Editing a minibinder against a DUF6292 family protein

The target is a DUF6292 family protein from Streptomycetaceae.

Target sequence: MERLPHEPYINAVISAITAAGHSVGPDTFTQYATHDGEVTLLEAFLDLGGDPHGATSGPGRAGLVWCQTTGWLRGAYYGRGQLGSLDDVFAGHCVLPTPASVAASVREPGGRPRTAAEDTAPAQGPLPTEITAALDQGDMTEDLAARLAAYWPQPH

Starting binder, 80 residues: DFVDFMIEVLEKLIEGADPEKKKKLRAKLRAFRRYLEKEGEPDEDEFEIIVRNFAESAGIPEEEVEAILEVIREEYRRRR

Folding the sequences together gives this model.
């Protein structure tokens, strides 16, 4: 079954968010695309509908954005693809925050100092084909690839 | 055609921003582009709000924003 390289990770993040009691809305997407013919991104957008604790400022809906070059960003979400100003979710350098770390960030009020996330441990063993393909195209680092692989089922 | 115009307007706003802001502004644009593919074009009022939001985030002076909005209004008038 063909999956995007980061899809298992993003699904694990969504699961952690929903397990923590927050909703994920219909504008949510995961995408692997080349933009403007030059920039290829592994990306996701999580629509955090209706959660008053998910906004970066004031009451309302929030959005979480991830790609391999920015990490996790959070902003107010006005629906219809419209985000307010985006802020880094985590302070410090983390290659791939654990799903639990991302879910915990949803509960935190906006405007407070950001904390460091727990980083996903890199997988041992062979990488899934989908991740190897993205590596061969130069679309992610080896370090990110190994950490994304941790969310894939072990091959037999 | 008109989608290309809207994207070009927003990309020009992003080009004018400080380099450190561009990554976040591009993330906002990608969310908008994805939604636009699914739901169709915003009306004039919605697009002006979107432009003001991007311009604010990009630090574009208000006088420059108003000039851009006038170009947008003229384009919408042309298409009615």
């Amino acid at each position: 079954m063909e999956r995007l390289p980061h899809e298992p990770y993003i699904n694990a993040v969504i699961s952690a968010i929903t397990a923590a009691g927050h909703s994920v809305g219909p504008d949510t997407f995961t995408q692997y695309a080349t933009h403007d013919g030059e920039v290829t991104l592994l990306e996701a957008f999580l629509d955090l509908g209706g959660d008053p604790h998910g906004a970066t400022s004031g009451p309302g809906r929030a959005g979480l954005v991830w790609c391999q070059t920015t990490g996790w960003l959070r902003g107010a979400y006005y629906g219809r693809g419209q985000l307010g100003s985006l802020d880094d979710v985590f302070a410090g350098h983390c290659v791939l925050p654990t799903p639990a770390s991302v879910a915990a960030s949803v509960r935190e009020p906006g405007g407070r100092p950001r904390t460091a996330a727990e980083d996903t441990a890199p997988a041992q063993g062979p990488l899934p084909t989908e991740i190897t393909a993205a590596l061969d195209q130069g679309d992610m680092t080896e370090d990110l690839a190994a950490r994304l692989a941790a969310y894939w089922p072990q091959p037999h | 055609d008109f989608v290309d115009f809207m994207i070009e307007v927003l990309e020009k706003l992003i080009e004018g921003a400080d380099p450190e802001k561009k990554k976040k502004l591009r993330a906002k644009l990608r969310a908008f582009r994805r939604y636009l593919e699914k739901e169709g074009e915003p009306d004039e009022d919605e697009f002006e709000i979107i432009v003001r939001n991007f311009a604010e985030s990009a630090g574009i002076p208000e006088e420059e924003v108003e000039a851009i909005l006038e170009v947008i209004r003229e384009e919408y008038r042309r298409r009615r």

Every structure and effect on binding here is a computed prediction, not a measurement.

Q: Does E41Q/N53D outperform the starting binder, our first reference? The binder's loop residue Glu41 grazes target Arg80, and Asn53, in its third helix, grazes target Tyr78.

A: No, predicted performance is on par, so the reference stays. Gln41 finds no steady partner and Asp53 brushes target Leu83. Both positions seem peripheral.

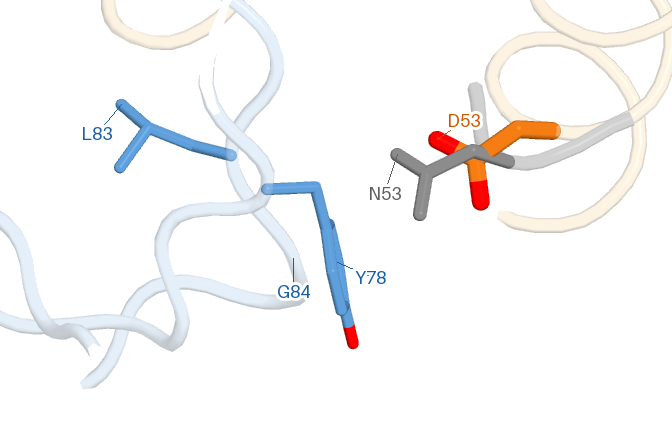
N53D near target Tyr78, Leu83 and Gly84, with the old side chain gray, the new one orange and target residues blue. Only one of the repeated predictions is pictured each time, with dashes for its possible hydrogen bonds; the discussion ignores those that don't recur across predictions.

Q: Imagine a variant with K23T/R34T, in the binder's second helix. Lys23 touches target Thr70 and hydrogen-bonds to the Thr69 backbone, while Arg34 rests on target Phe29 and bonds to Gln31. How would affinity compare?

A: Predicted affinity is roughly unchanged, and the reference stays. The threonines keep these contacts except the Thr69 bond, suggesting that neither positive charge is essential.

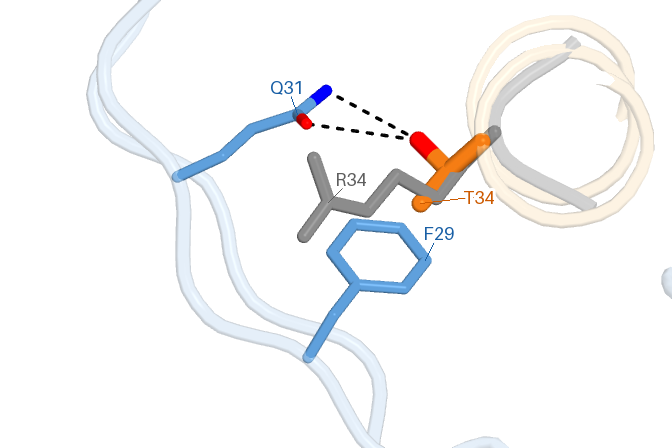
R34T beside target Phe29 and Gln31.

Q: Can I order F32N/Y35E without losing binding? In the second helix, Phe32 makes a backbone-to-backbone hydrogen bond with target Gly81, and Tyr35 lies against target Asp27, Arg80 and Gly81.

A: No, predicted binding drops sharply, and the variant cannot be placed reliably on the target. Losing both rings may leave this loop poorly supported, and Glu35 could repel target Asp27.

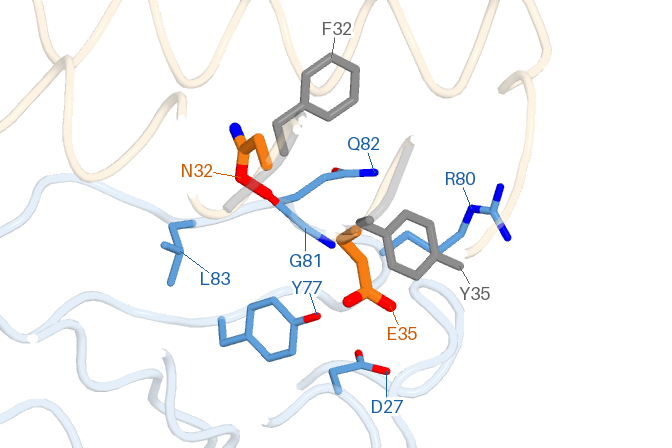
Y35E and F32N by target Asp27, Arg80, Gly81 and Gln82.

Q: Does R30K/E46K raise binding? Arg30, in the second helix, leans on target His35 and Leu41 and forms a salt bridge with Glu43. Glu46, in the third, bridges to target Arg80.

A: It doesn't; predicted binding falls steeply, with no trustworthy model of the complex. Lys46 would face target Arg80 with a like charge, a plausible cause, though shortening Arg30 may hurt too.

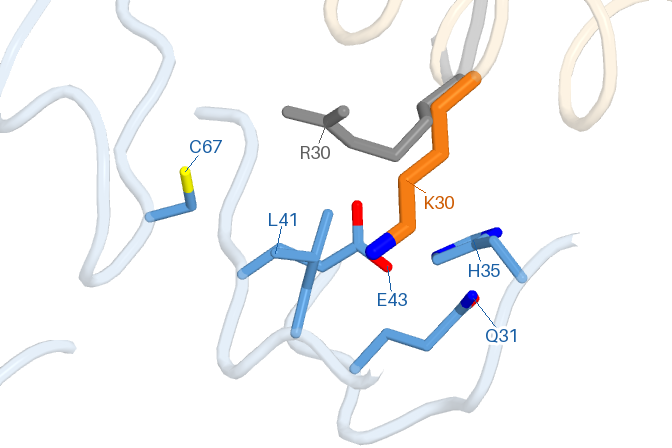
R30K near target His35, Leu41 and Glu43, with the variant laid onto the earlier design's pose.

Q: Would K28F/E46Y make a better or a worse binder? Lys28, in the second helix, lies along target Leu83, Gly84 and Leu86, and Glu46 pairs with target Arg80.

A: A much worse one, by prediction, and its placement is uncertain. Tyrosine cannot replace the salt bridge, and phenylalanine may crowd the target's loop.

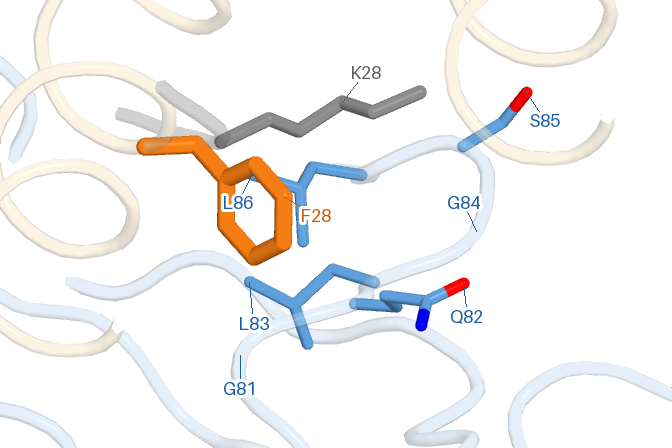
K28F near target Leu83, Gly84 and Leu86, with the variant laid onto the earlier design's pose.

Q: Is it correct that K28I/A31V outperforms the reference? Lys28 lies by target Leu83 and Leu86, while Ala31, a turn along, only just reaches target Phe29, Gly81 and Leu83.

A: Correct, by a wide predicted margin, and this becomes the reference. Ile28 meets both leucines, and Val31 settles against target Phe29, Phe45, Gly81 and Leu83. Compact, branched side chains probably fill this hydrophobic patch better, outweighing lost contacts with target Thr69 and Asp27.

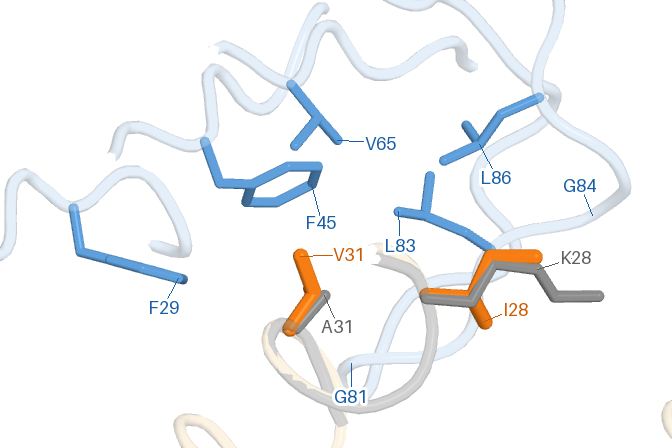
K28I and A31V among target Phe29, Phe45, Leu83 and Leu86.

Q: How would affinity compare with R30K/R34M? Arg30 spans target His35, Leu41 and Glu43, and Arg34 meets target Phe29 and Gln31.

A: Predicted affinity is lower than the reference's. Lys30 keeps the Glu43 salt bridge but loses target His35 and Leu41, while Met34 keeps Phe29 without the Gln31 bond. Charge alone may not suffice at position 30.

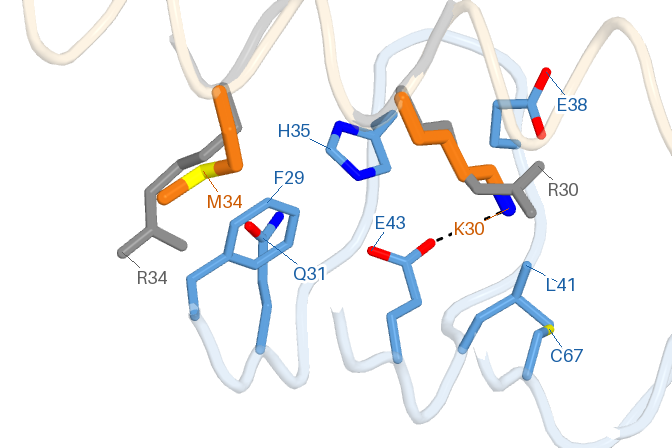
R30K and R34M near target Phe29, Gln31, His35, Leu41 and Glu43.

Q: Is F32L/R34H safe to order? Phe32 bonds to target Gly81 through its backbone, and Arg34 touches target Phe29 and bonds to Gln31.

A: Yes, binding is expected to improve, and both edits join the reference. Leu32 and His34 keep the same partners, so the contacts don't explain the gain.

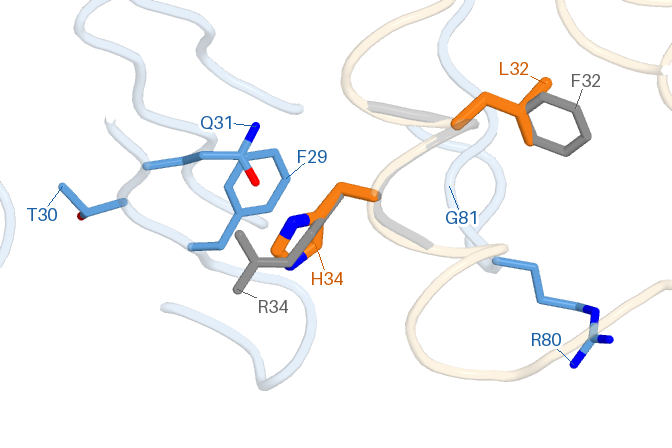
R34H and F32L near target Phe29, Gln31 and Gly81.

Q: Does E11D/Y35H raise binding? Glu11, in the first helix, sits near the like-charged target Asp36. Tyr35 rests on target Arg80 and Gly81 and now hydrogen-bonds to Arg80.

A: It does in the prediction, giving a new reference. The shorter Asp11 has no steady target contact, which may ease repulsion. The binder's His35 keeps both neighbours and bonds to the backbone of target Arg80. Either edit could be responsible.

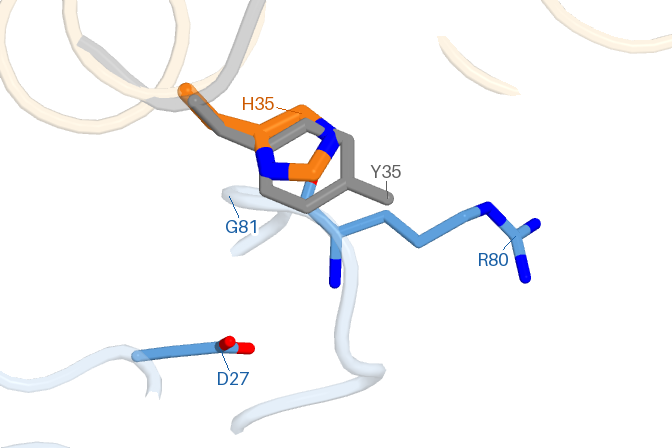
Y35H beside target Asp27, Arg80 and Gly81.

Q: Could you assess K24W/H35N? Lys24, in the second helix, lies across target Leu73 and Leu86 and forms a salt bridge with Asp88. The binder's His35 bonds to the target's Arg80 backbone.

A: The predicted binder is far worse. Trp24 keeps the leucines but loses the bridge, and Asn35 loses the backbone bond. The binder's Glu39 gains a bridge to target Arg80 but nears the like-charged Asp27, and apparently cannot compensate.

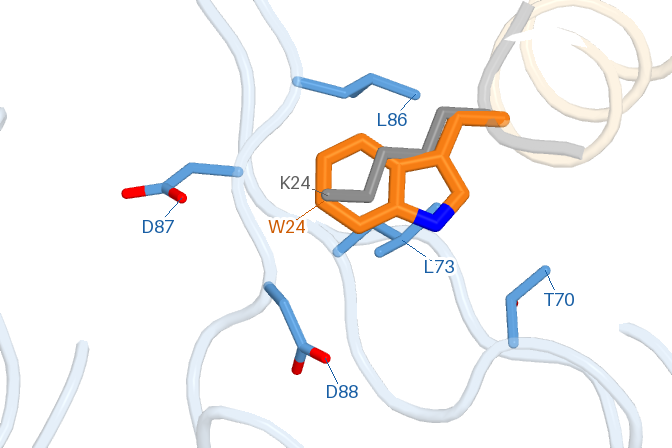
K24W beside target Leu73, Leu86 and Asp88.

Q: Does L32Y/H34N outperform the reference? Leu32 holds the backbone bond to target Gly81, and His34 now touches only target Phe29.

A: No, it is predicted to underperform. Tyr32 keeps its bond and reaches target Gln82, while Asn34 keeps Phe29 and bonds to target Gln31. These added contacts don't account for the decline.

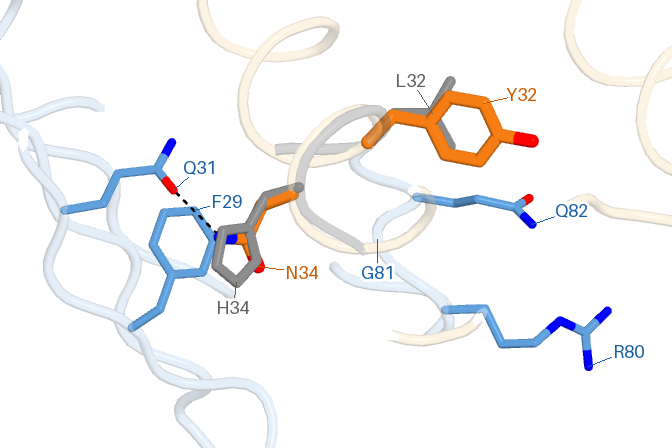
L32Y and H34N near target Phe29, Gln31, Gly81 and Gln82.

Q: What would K23P/I49F do to affinity? Lys23 rests on target Thr70, and Ile49, in the third helix, skims target Gln82.

A: The computed affinity is lower. Pro23 only brushes Thr70, and Phe49 gains nothing at Gln82. Proline lacks the backbone hydrogen that helices use for bonding, so it may disturb the second helix.

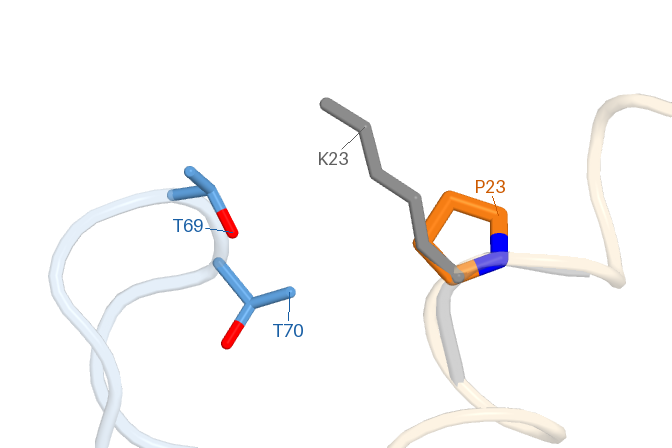
K23P beside target Thr69 and Thr70.

Q: Can I order K24N/E46K without worry? Lys24 covers target Leu73 and Leu86 and pairs with Asp88, while Glu46 pairs with target Arg80.

A: No, a large drop is predicted, and the binder shifts position. Asn24 touches target Leu86 and bonds to its backbone, but loses Leu73 and Asp88. Lys46 sits near the positive target Arg80. Losing both bridges and adding repulsion probably explains it.

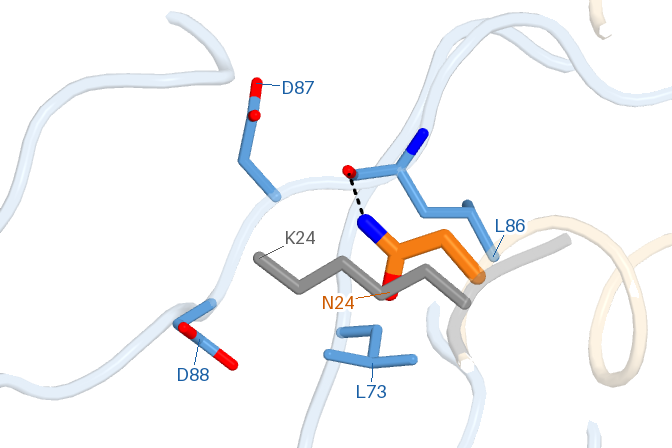
K24N near target Leu73, Leu86 and Asp88.

Q: Does R30V/N53E raise binding? Arg30 reaches target His35, Leu41 and Glu43, whereas Asn53 only skims target Tyr78 and Gln82.

A: It doesn't; predicted binding is much lower. Val30 touches target Phe29 and Glu43 but loses the bridge, His35 and Leu41. Glu53 remains marginal, making position 30 the likelier cause.

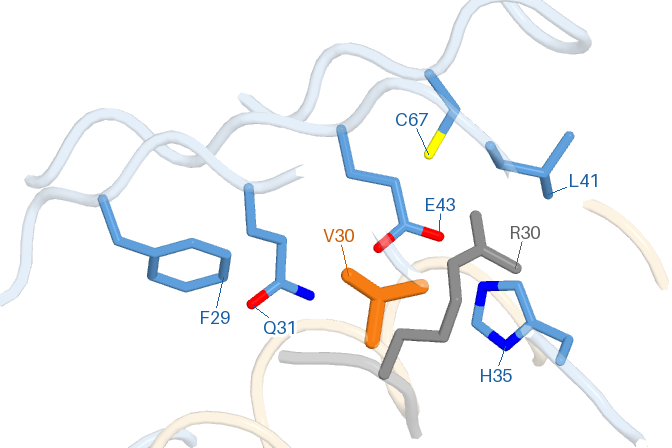
R30V near target Phe29, His35, Leu41 and Glu43.

Q: Is the binder better or worse with K24R/L32M? Lys24 meets target Leu73, Leu86 and Asp88, and Leu32 bonds to target Gly81.

A: Worse, as modelled. Met32 keeps the backbone bond. Arg24 keeps the Asp88 bridge and bonds to the target's Leu86 backbone, but no longer nestles against either leucine. Lysine's carbon chain may matter alongside its charge.

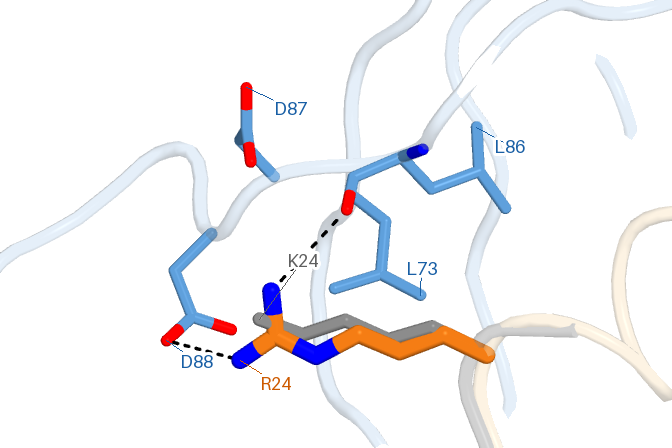
K24R beside target Leu73, Leu86 and Asp88.

Q: Is it correct that R30L/V31I outperforms the reference? Arg30 bridges to target Glu43 beside His35 and Leu41, and Val31 sits among target Phe29, Phe45, Gly81 and Leu83.

A: Incorrect; it is predicted to underperform badly. Leu30 keeps target His35 and Leu41 and gains a backbone bond to Gln31, but loses the bridge. Ile31 extends to target Glu43 and Val65, while the binder's Leu32 loses its Gly81 bond and Lys24 leaves Leu86. Crowding may compound the missing charge.

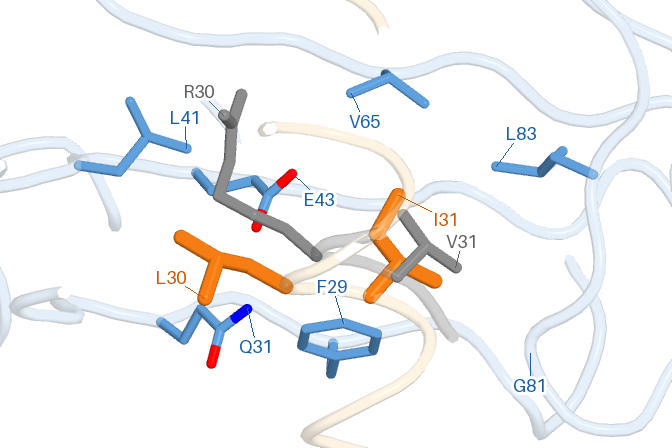
V31I and R30L among target Phe29, Leu41, Glu43, Val65 and Leu83.

Q: Imagine R30E/L32I, replacing the arginine paired with target Glu43 and the leucine bonded to target Gly81. How would affinity compare?

A: It is predicted to be lower. Glu30 touches target Ala33 and Leu41 and makes a backbone bond to Gln31, but an acid cannot form a salt bridge with Glu43. Ile32 loses the Gly81 bond. Both losses plausibly contribute.

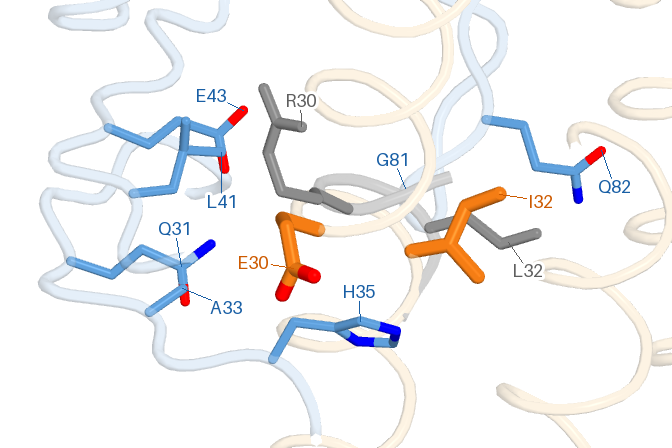
R30E and L32I near target Ala33, Leu41, Glu43 and Gly81.

Q: Would binding survive R30H/S57N? Arg30 engages target His35, Leu41 and Glu43, and Ser57, in the third helix, bonds to the target's Ser85 backbone.

A: Predicted binding drops heavily. His30 touches target Ala33 and hydrogen-bonds to Glu43, probably a poor substitute for arginine's charge and reach. Asn57 moves its bond to the target's Leu83 backbone and touches Gly84, which may also cost something.

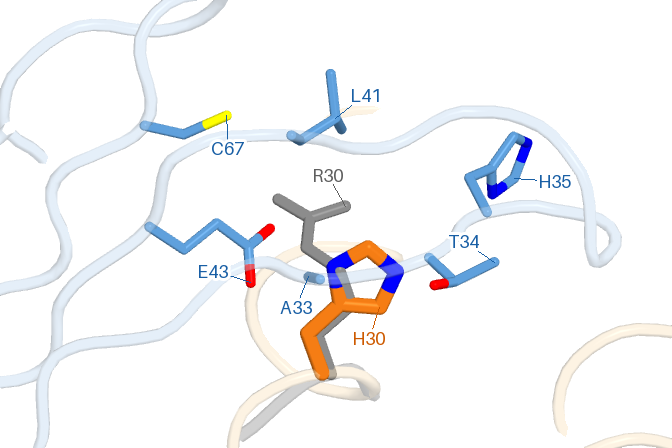
R30H near target Ala33, His35, Leu41 and Glu43.

Q: Does V31L/I49Q raise binding? Val31 fits against target Phe29, Phe45, Gly81 and Leu83, and Ile49 grazes target Gln82.

A: It doesn't; predicted binding falls. Gln49 has no steady partner. Leu31 adds target Tyr77, but the binder's Leu32 loses its Gly81 bond, as it did with Ile31. Anything larger than valine may push the two backbones apart.

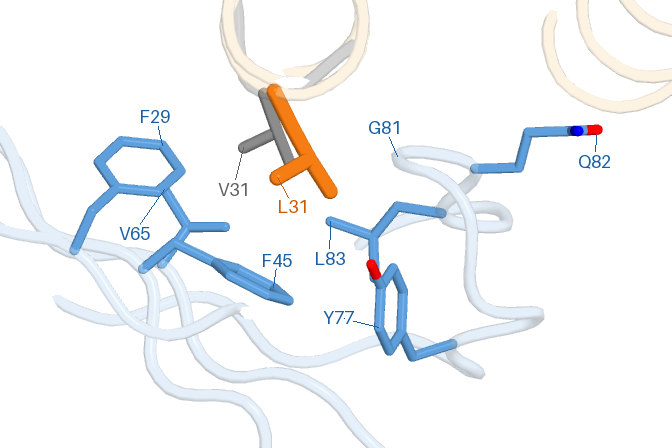
V31L among target Phe29, Phe45, Tyr77, Gly81 and Leu83.

The best design overall carries E11D/K28I/A31V/F32L/R34H/Y35H. It is predicted to bind far better than the start, with a confidently modelled interface.

Final sequence: DFVDFMIEVLDKLIEGADPEKKKKLRAILRVLRHHLEKEGEPDEDEFEIIVRNFAESAGIPEEEVEAILEVIREEYRRRR

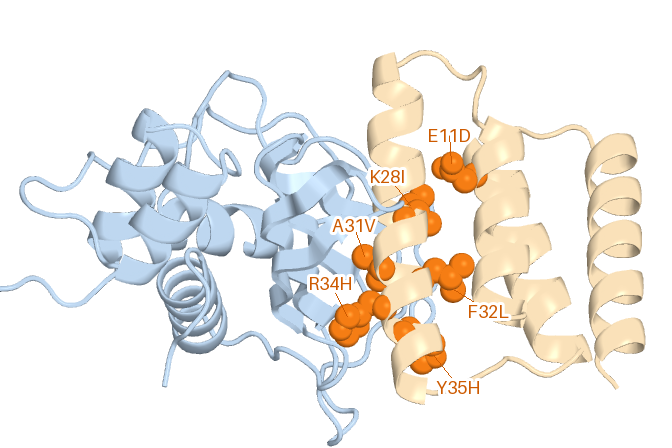
The final complex, with the target pale blue, the binder pale orange and side chains that differ from the start as orange spheres.

Because edits came in pairs, preferences at single positions are inferences. The predictions favor a compact hydrophobic centre on the binder's second helix: Ile28 against target Leu83 and Leu86, and Val31 against target Phe29, Phe45, Gly81 and Leu83. Beside it, they favor Leu32 with its backbone bond to target Gly81, His34 on target Phe29, and the binder's His35 bonded to the target's Arg80 backbone.

Around that centre they favor salt bridges from Lys24 to target Asp88, Arg30 to target Glu43, and Glu46 to target Arg80. Lys24 and Arg30 also lie against nearby leucines on the target, which may be why even variants that preserve their charge fare worse. On the third helix, Ile50 against target Gln82 and Ser57 bonded to the target's Ser85 backbone round out the interface.

The predictions argue against replacing those bridging residues, enlarging Val31, or placing a positive charge opposite target Arg80, and more tentatively against an aromatic ring at binder position 28 or proline at 23. Binder positions 41 and 53 look more forgiving.